Designing a minibinder against phosphoglycolate phosphatase

Our target today is phosphoglycolate phosphatase from Rhodobacterales, and the sequence shown may be just one domain of it.

Target sequence: MKTIAFDLDGTLMDSVPHIHAAVAEALSELGLPTITVEETPGFVGRGLPVLLERVLAHVGASPDRHKALYDRTMHHYVTTPSDPASLYPGVPEALETLRSAGHRLTLCTNKPFAATETAIRDTGLAPFFDLVIGGDSLPTRKPDPAMLIAALDGAAQTLYVGDSETDCETAQAAGVPFVLFTEGYRNAPPETLPHVALFSDWTLAPDIFATLW

Starting binder, 63 residues: MTAEELLAEEIRRGNDPLLRYYLRLVEENGGDVEVEEDEETNMFTITFRLADGTTYTLRRRAR

The two are predicted to dock like this:
């Protein structure tokens, strides 16, 4: 039995439309300039506080607006349903295959806990995860290794699956083998991110993971 | 025995570093722990609330 921790946004689901909708609505409510869907992936990865710092800087708004923007964005995050179609193709089947093989599956995401819970319930992923660590579950967030260490819950055999520089940095800091999903929100070429394997197709993921340990 | 007491016993037996970390944080900063069980899924939502109002929440299956 191994414990496999997963990132959520950009790894298990394409969250960009949902994130964009929440942020854009919050910006509009506050009379602030908006962002595009195409710009949105560039803000993701370090958690909602950092995402909104980046958004405010991008649109040229005062950092003093951060608390109001955070509160409105969180409201839209938890009240706007996540679309099950946002899951990357093959994700539920891959998770079921891994669980049926006897692996323990856990979630390690910088997404706020309440929003994470809503997203995994709306998309049907919640039953797969024995432990859910959100961005405000600990005092620190990725790339600090504490979240990943916690999500692995003392397991001797471990794997971390993510899509981004933040995930790679977290795994390196924790000393945990990292598998890179290539179709998420990474900015750098995949060969520049230390990893033990990579994949773009979730239907292949269980076989790929089985070669690692 | 309360849910909080049962959780503390589970930590002592399993040496759960996540729950021990939070209990230490609450102890050092003042506060409380709340445990909510979903009996259908055997999942527990654990909220650590510090004296200053800061909260940390996670969800896990009982071992």
């Amino acid at each position: 039995m191994k414990t496999i921790a997963f990132d959520l946004d950009g790894t298990l689901m394409d969250s960009v439309p949902h994130i964009h909708a929440a942020v854009a609505e919050a910006l509009s409510e506050l009379g602030l300039p908006t962002i595009t869907v195409e710009e949105t992936p560039g803000f993701v990865g370090r958690g909602l506080p950092v995402l909104l710092e980046r958004v405010l800087a991008h649109v040229g708004a005062s950092p003093d607006r951060h608390k109001a923007l955070y509160d409105r964005t969180m409201h839209h995050y938890v009240t706007t349903p996540s679309d099950p179609a946002s899951l990357y193709p093959g994700v539920p089947e891959a998770l079921e295959t891994l669980r049926s093989a006897g692996h323990r599956l856990t979630l390690c995401t910088n997404k706020p806990f309440a929003a994470t819970e809503t997203a995994i319930r709306d998309t049907g992923l919640a039953p797969f995860f024995d432990l859910v660590i959100g961005g405000d579950s600990l005092p620190t967030r990725k790339p600090d290794p504490a979240m990943l260490i916690a999500a692995l819950d003392g397991a001797a055999q471990t794997l971390y699956v993510g899509d981004s520089e933040t995930d790679c940095e977290t795994a390196q800091a924790a000393g945990v083998p990292f598998v890179l999903f290539t179709e998420g929100y990474r900015n750098a070429p995949p060969e520049t991110l230390p990893h033990v394997a990579l994949f773009s197709d979730w239907t292949l993921a269980p076989d790929i993971f089985a070669t690692l340990w | 025995m309360t849910a909080e007491e049962l959780l503390a016993e589970e930590i002592r037996r399993g040496n759960d570093p996540l729950l021990r970390y939070y209990l230490r944080l609450v102890e050092e900063n003042g506060g409380d722990v709340e445990v909510e069980e979903d009996e259908e899924t055997n999942m527990f939502t654990i909220t650590f609330r510090l004296a200053d109002g800061t909260t940390y929440t996670l969800r896990r299956r009982a071992r």

Every structure and every outcome you'll hear about is computed from modelled complexes of the two chains, and none of it is measured.

The first step is R60->F, on strand 3 of the binder. With this mutation in place, the binder is predicted to underperform the best design so far, which for now is the starting design. R60 lies against the target's L131 and forms a salt bridge with the target's D153. F60 only grazes the target's D130 and L131. Phenylalanine has no charge to offer D153, which probably explains the drop. We keep R60.

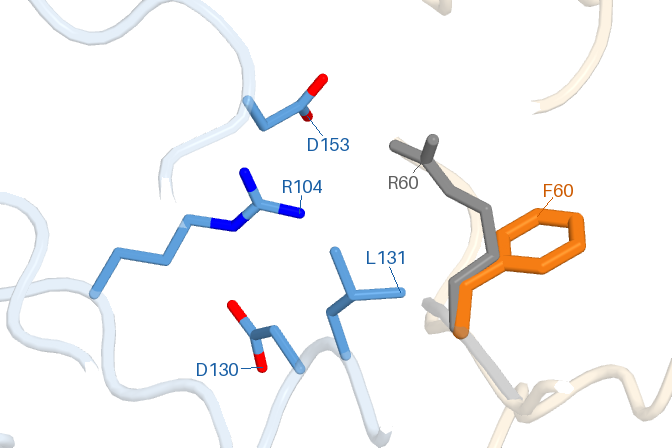
R60->F, with the old side chain in gray, the new one in orange and the target's R104, D130, L131 and D153 in blue. In every panel, a dashed line is a polar contact in that particular model; only those that persist from model to model count as bonds in the text.

Next come two mutations on strand 3, Y56->I/R59->H. Once they are made, the interaction with the target is predicted to be badly undermined. Y56 rests on the target's S137, L138 and P139. R59 forms a salt bridge with the target's E117 and touches F113 and V132. The model can't place the new binder with confidence, so there are no new contacts to read. Isoleucine lacks the ring and histidine is mostly neutral, so either change could hurt. Both are dropped.

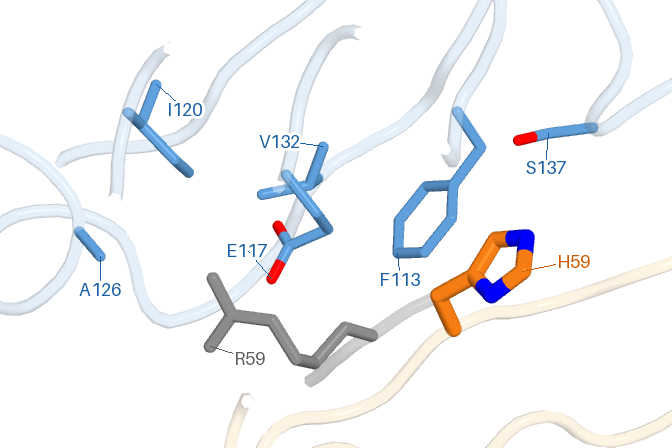
R59->H, shown with the target's F113, E117, I120, A126, V132 and S137.

Now Y56->L/L58->V/R63->K, two changes on strand 3 and one in the final loop. Together they are predicted to weaken binding to the target. Before the change, Y56 covers S137, L138 and P139 of the target, L58 sits on its I133, and R63 pairs with its D153. Again, the new pose is too uncertain to interpret. Lysine keeps the positive charge and valine stays nonpolar, so the lost ring at 56 is a reasonable suspect, but this step can't isolate it. The starting design stands.

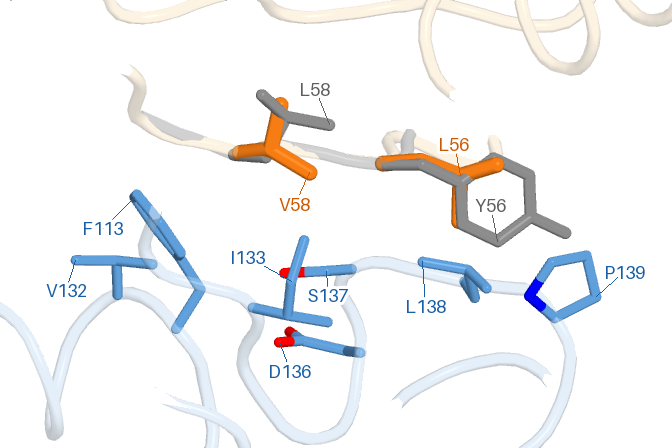
Y56->L and L58->V, shown with the target's F113, V132, I133, D136, S137, L138 and P139.

Staying on strand 3, we try T55->A/L58->I. Per the run, this pair appears to boost binding, as a prediction. Residue 55 only skims the target's D136, before and after. I58 still rests on the target's I133, as L58 did. Elsewhere, the binder's Y21 now meets the target's L138, and the side chain of R63 hydrogen-bonds to the backbone of D153. Isoleucine preserves the nonpolar contact, but we can't say which mutation brings the gain. Both carry forward in the new best design so far.

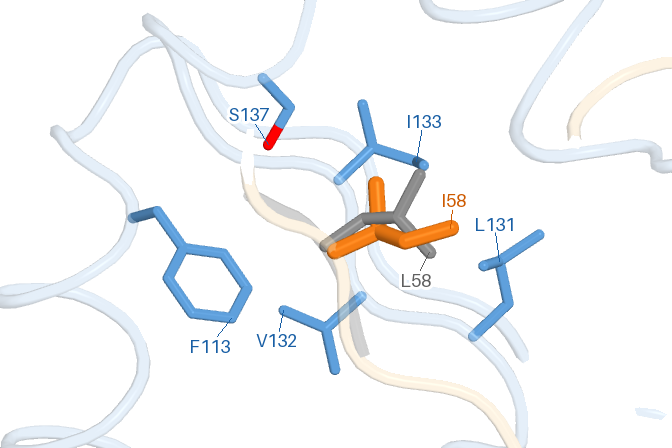
L58->I, shown with the target's F113, L131, V132, I133 and S137.

The next step is I11->L/R13->H/M43->H: two positions on helix 1 and one on strand 2. With these in place, the binder is predicted to underperform the best design so far. Positions 11 and 13 have no steady target contact in either version. M43 sits against the target's D130, whereas the side chain of H43 hydrogen-bonds to the backbone of F129. R63 loses its hydrogen bond to the backbone of D153. One contact replaces another at 43, so the contacts don't settle the matter. None of the three is kept.

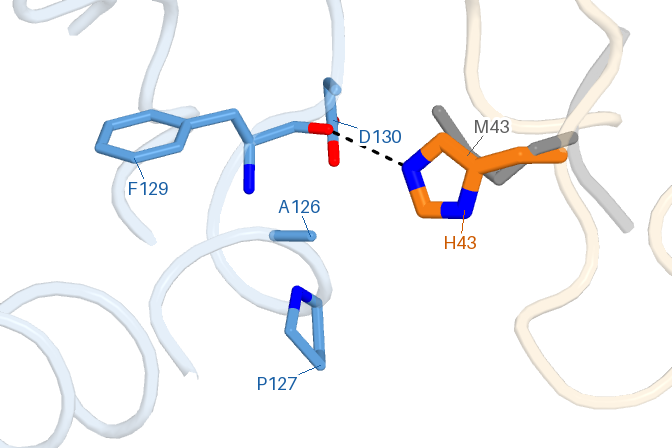
M43->H, shown with the target's A126, P127, F129 and D130.

Back near the end of the chain, we make R60->H/R63->N. Once this pair is made, the interaction with the target is predicted to be undermined. H60 still touches the target's L131 but no longer has the salt bridge with D153. N63 has no steady contact, where R63 had both a salt bridge and a side-chain hydrogen bond to D153. The likely reason is charge: D153 loses both of its positive partners. The two arginines stay.

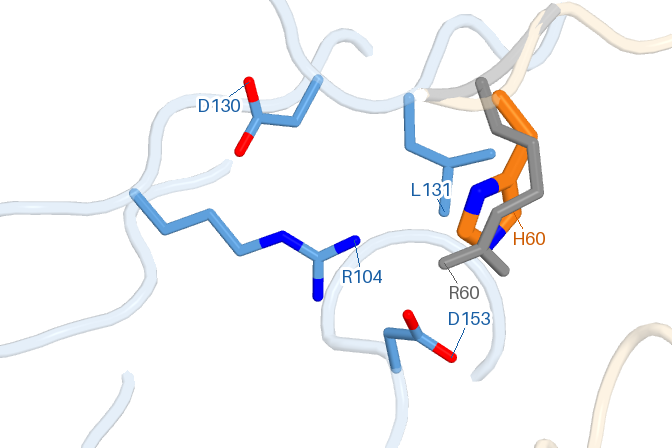
R60->H, shown with the target's R104, D130, L131 and D153.

Two other arginines on strand 3 change next, R59->N/R61->K. This pair is predicted to weaken binding to the target severely. R59 pairs with the target's E117. R61 pairs with its D130 and also reaches the backbone of P127 with its side chain. The new pose isn't reliable enough to show what replaces those contacts. Asparagine can't supply a charge for E117, while lysine does keep one for D130, so position 59 draws more suspicion, without proof. The best design so far is unchanged.

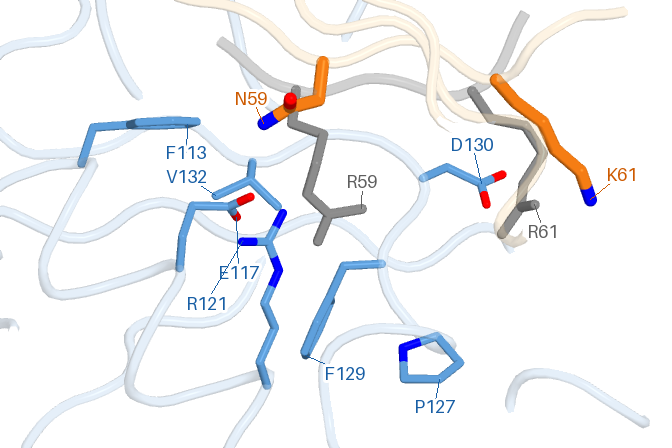
R59->N and R61->K, laid onto the earlier design's pose, with the target's F113, E117, R121, P127, F129, D130 and V132.

On helix 2, a single mutation: Y22->L. Per the run, it appears to boost binding, again as a prediction. Y22 touches the target's S137 and L138, and its side chain hydrogen-bonds to the backbone of S137. L22 merely skims S137. The binder's L18 now reaches L138, but Y21 and I58 each lose a contact. On paper that looks like a poorer interface, so the contacts don't explain the gain. Because the mutation is alone, though, the gain belongs to it. L22 is carried forward.

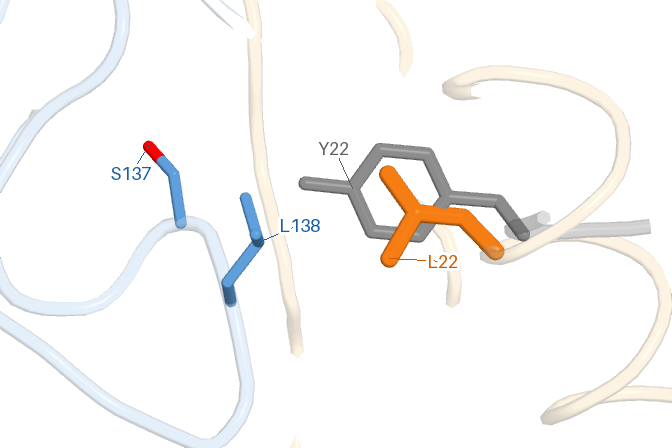
Y22->L, shown with the target's S137 and L138.

Then L7->M/Y21->F, on helices 1 and 2. With both in place, the binder is predicted to outperform the best design so far. Position 7 has no steady contact with the target, before or after. F21 rests on the target's P139 just as Y21 did, so the ring is kept. Elsewhere, the side chain of R59 gains a hydrogen bond to the backbone of A126, while R60 loses its salt bridge with D153. That is a mixed trade, and the source of the gain stays open. Both mutations are kept.

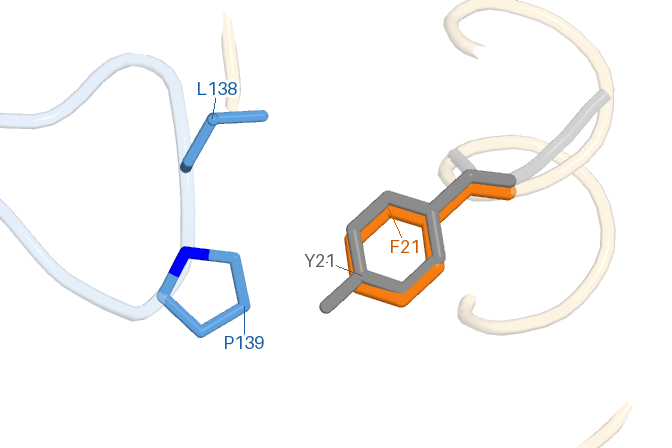
Y21->F, shown with the target's L138 and P139.

We return to strand 3 with I58->Y/R61->Y. Once these are made, the interaction with the target is predicted to be severely undermined. Y58 actually makes firmer contact than I58, resting on the target's L131 and I133. Y61 keeps its backbone pairing with D130 but loses the salt bridge. The binder's L25 also comes away from P139. Losing the positive charge opposite D130 is a likely part of the problem, though the two tyrosines aren't separated. I58 and R61 remain.

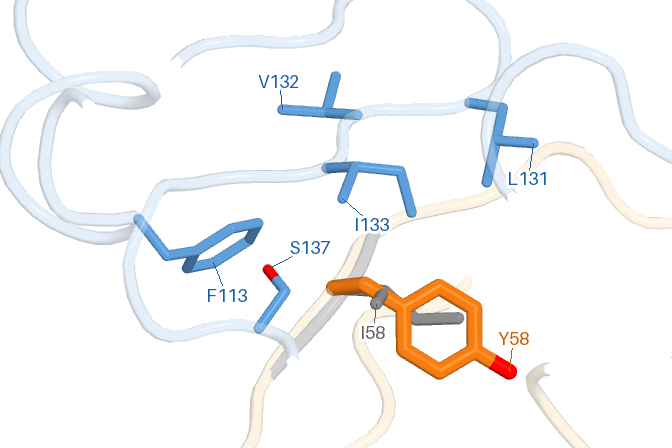
I58->Y, shown with the target's F113, L131, V132, I133 and S137.

Here is M43->H on its own, on strand 2. It is predicted to weaken binding to the target. As before, contact with the target's D130 gives way to a side-chain hydrogen bond with the backbone of F129. In this background the exchange doesn't pay, and the contacts don't tell us why. M43 stays for now.

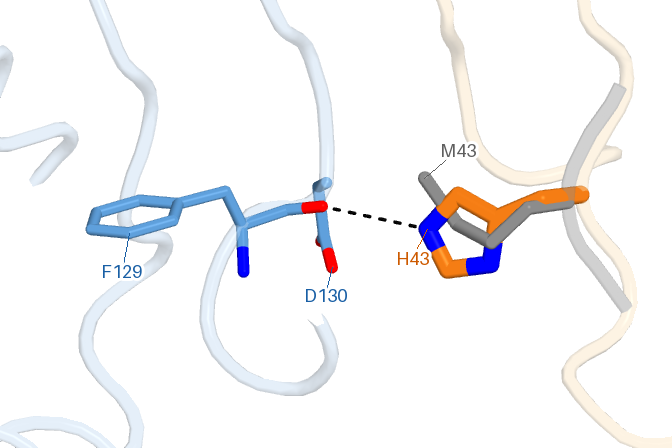
M43->H, shown with the target's F129 and D130.

The next step puts three starting residues back: F21->Y/L22->Y/A55->T. Per the run, the trio appears to compromise binding heavily, in prediction. Y21 shifts from the target's P139 to L138. Y22 recovers its side-chain hydrogen bond to the backbone of S137, and R60 regains its salt bridge with D153. So the design falls back despite extra polar contacts, which the contact list can't explain. The result does agree with the earlier gain from Y22->L alone. All three are dropped.

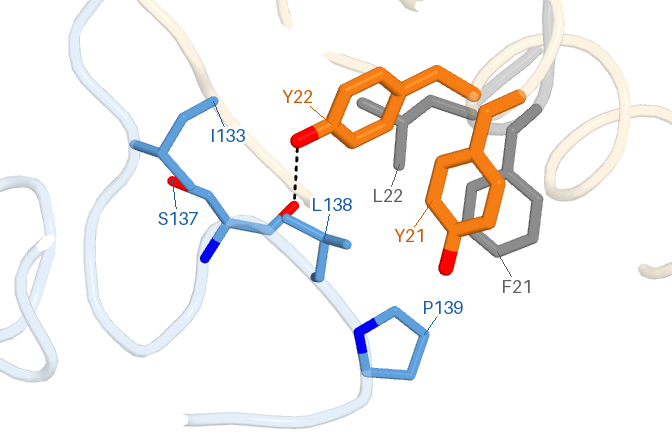
L22->Y and F21->Y, shown with the target's I133, S137, L138 and P139.

Now D16->E/L22->N, in a loop and on helix 2. With these in place, the binder is predicted to underperform the best design so far by a wide margin. E16 sits near the target's D153 with the same unfavorable negative charge as D16. N22 grazes S137 and P139, where L22 grazed only S137. Several contacts appear elsewhere, including the salt bridge from R60 to D153, so contacts alone don't account for the fall. Asparagine's polarity at 22 may matter. D16 and L22 stay.

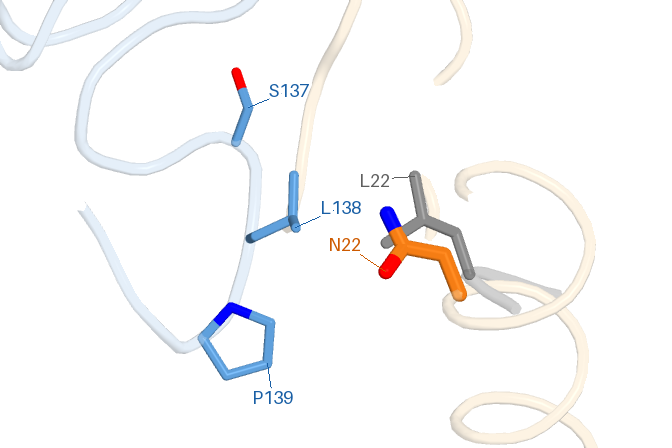
L22->N, shown with the target's S137, L138 and P139.

Two nonpolar swaps on helix 2 follow, L18->M/F21->I. Once they are made, the interaction with the target is predicted to be undermined. M18 holds the same neighbors as L18, the target's L138 and A150. I21 has no steady contact, whereas F21 rested on P139, and L25 leaves P139 too. The missing ring at 21 is the likelier cause, though the step changes both positions. Neither mutation is kept.

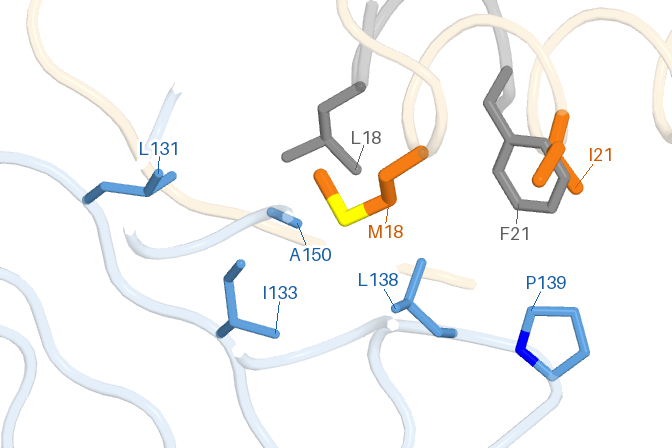
L18->M and F21->I, shown with the target's L131, I133, L138, P139 and A150.

Next, F21->Y/M43->H/T45->V, across helix 2 and strand 2. This combination is predicted to strengthen binding to the target. Y21 stays on the target's P139, the side chain of H43 hydrogen-bonds to the backbone of F129, and V45 keeps touching F113. The binder also gains a salt bridge from D38 to the target's R121, and T41 now meets P127. Valine's nonpolar side chain plausibly suits F113. M43->H lost when tried alone, so here it depends on its company, and we can't say on which partner. All three carry forward.

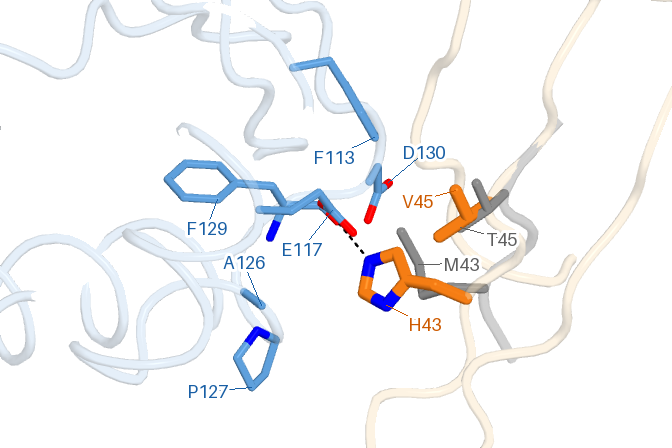
M43->H and T45->V, shown with the target's F113, E117, A126, P127, F129 and D130.

We go on to L18->I/I58->K, on helix 2 and strand 3. Per the run, the pair appears to compromise binding badly, by prediction. L18 rests on the target's L131 and A150, and I58 lies close to F113, L131, V132 and S137. The changed binder gets no trustworthy pose. Lysine brings a positive charge into a mostly nonpolar setting, which is a likely problem, but L18->I can't be cleared. Both are left behind.

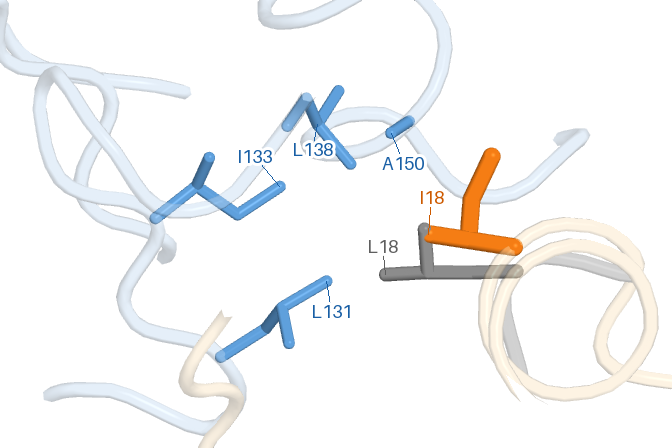
L18->I, laid onto the earlier design's pose, with the target's L131, I133, L138 and A150.

On helix 1 we make L6->R/I11->L/R13->H. With these in place, the binder is predicted to outperform the best design so far. None of the three positions has steady contact with the target, before or after. Elsewhere, R60 touches L131 again and R63 regains its salt bridge with D153, while D38 loses R121. Any benefit must be indirect, and its route is unclear. Two of these mutations were also in an earlier losing step, alongside M43->H. All three are kept.

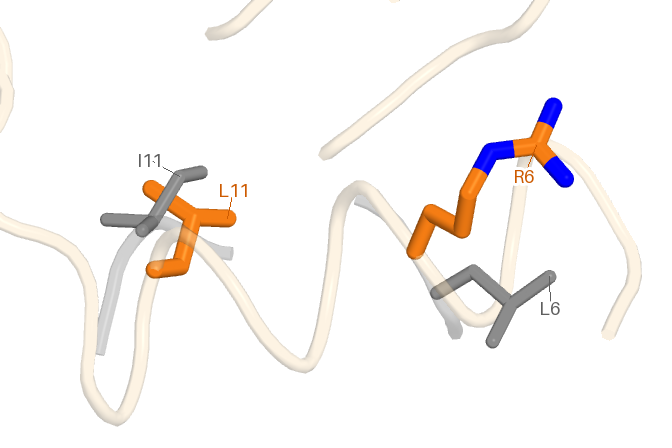
L6->R and I11->L on helix 1, with no target residue close enough to be drawn.

Then a single mutation on helix 2, L18->E. Once it is made, the interaction with the target is predicted to be undermined. L18 rests on the target's L131 and A150, while E18 turns up against A146, I149 and A150. Y21 and L25 both lose P139, and T41 loses P127. A negative charge among nonpolar neighbors is a poor match, which probably explains the result. L18 stays.

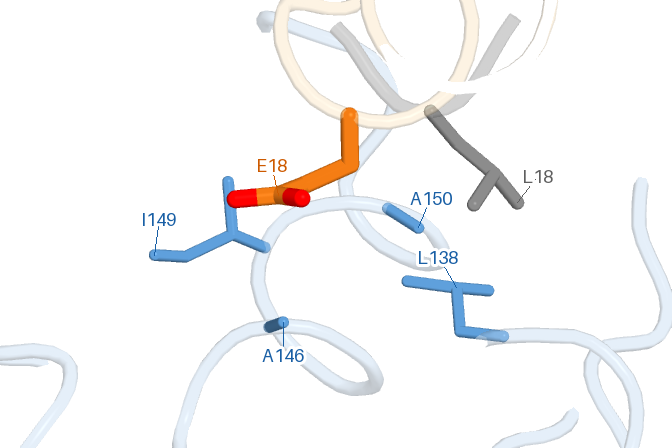
L18->E, with the old binder laid onto the new pose and the target's L138, A146, I149 and A150 drawn.

That leaves the design from the L6->R/I11->L/R13->H step as the overall best, predicted to be far better than the start, with a confidently modelled interface.

Final binder: MTAEERMAEELRHGNDPLLRYLLRLVEENGGDVEVEEDEETNHFVITFRLADGTAYTIRRRAR

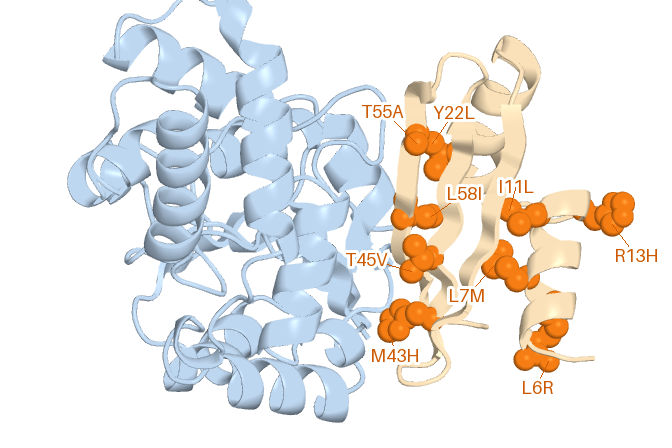
The whole final complex, with the target in pale blue, the binder in pale orange and the side chains that differ from the start as orange spheres.

So what does this target want from a binder? The predictions favor a strand 3 rich in arginine, facing the target's acidic residues: R59 for E117, R61 for D130, and R60 and R63 around D153. Every replacement tried at these four positions loses. Only R60->F is tested alone, however, and even lysine fails at 61 and 63 in company.

Beside them, the predictions favor an aromatic side chain at 56, over S137, L138 and P139. Isoleucine and leucine both lose there, always with other changes. Position 21 also seems to want a ring against P139: tyrosine and phenylalanine both appear in winning designs, and isoleucine in a losing one.

The nonpolar positions want the right shape as well as the right character. Leucine is favored at 18, where glutamate loses alone and methionine and isoleucine lose in pairs. Leucine also beats tyrosine at 22 in a direct test, even though it gives up a hydrogen bond. Isoleucine serves well at 58, while valine, tyrosine and lysine there all sit in losing combinations. Valine at 45 suits F113, though it arrived with two other mutations.

Histidine at 43 is the caution: it loses alone and wins in company, so judge it in context. Helix 1 can matter without touching the target. Above all, the predictions advise against removing positive charge near E117, D130 and D153, against placing charge at 18, and against counting contacts as if each one were a gain.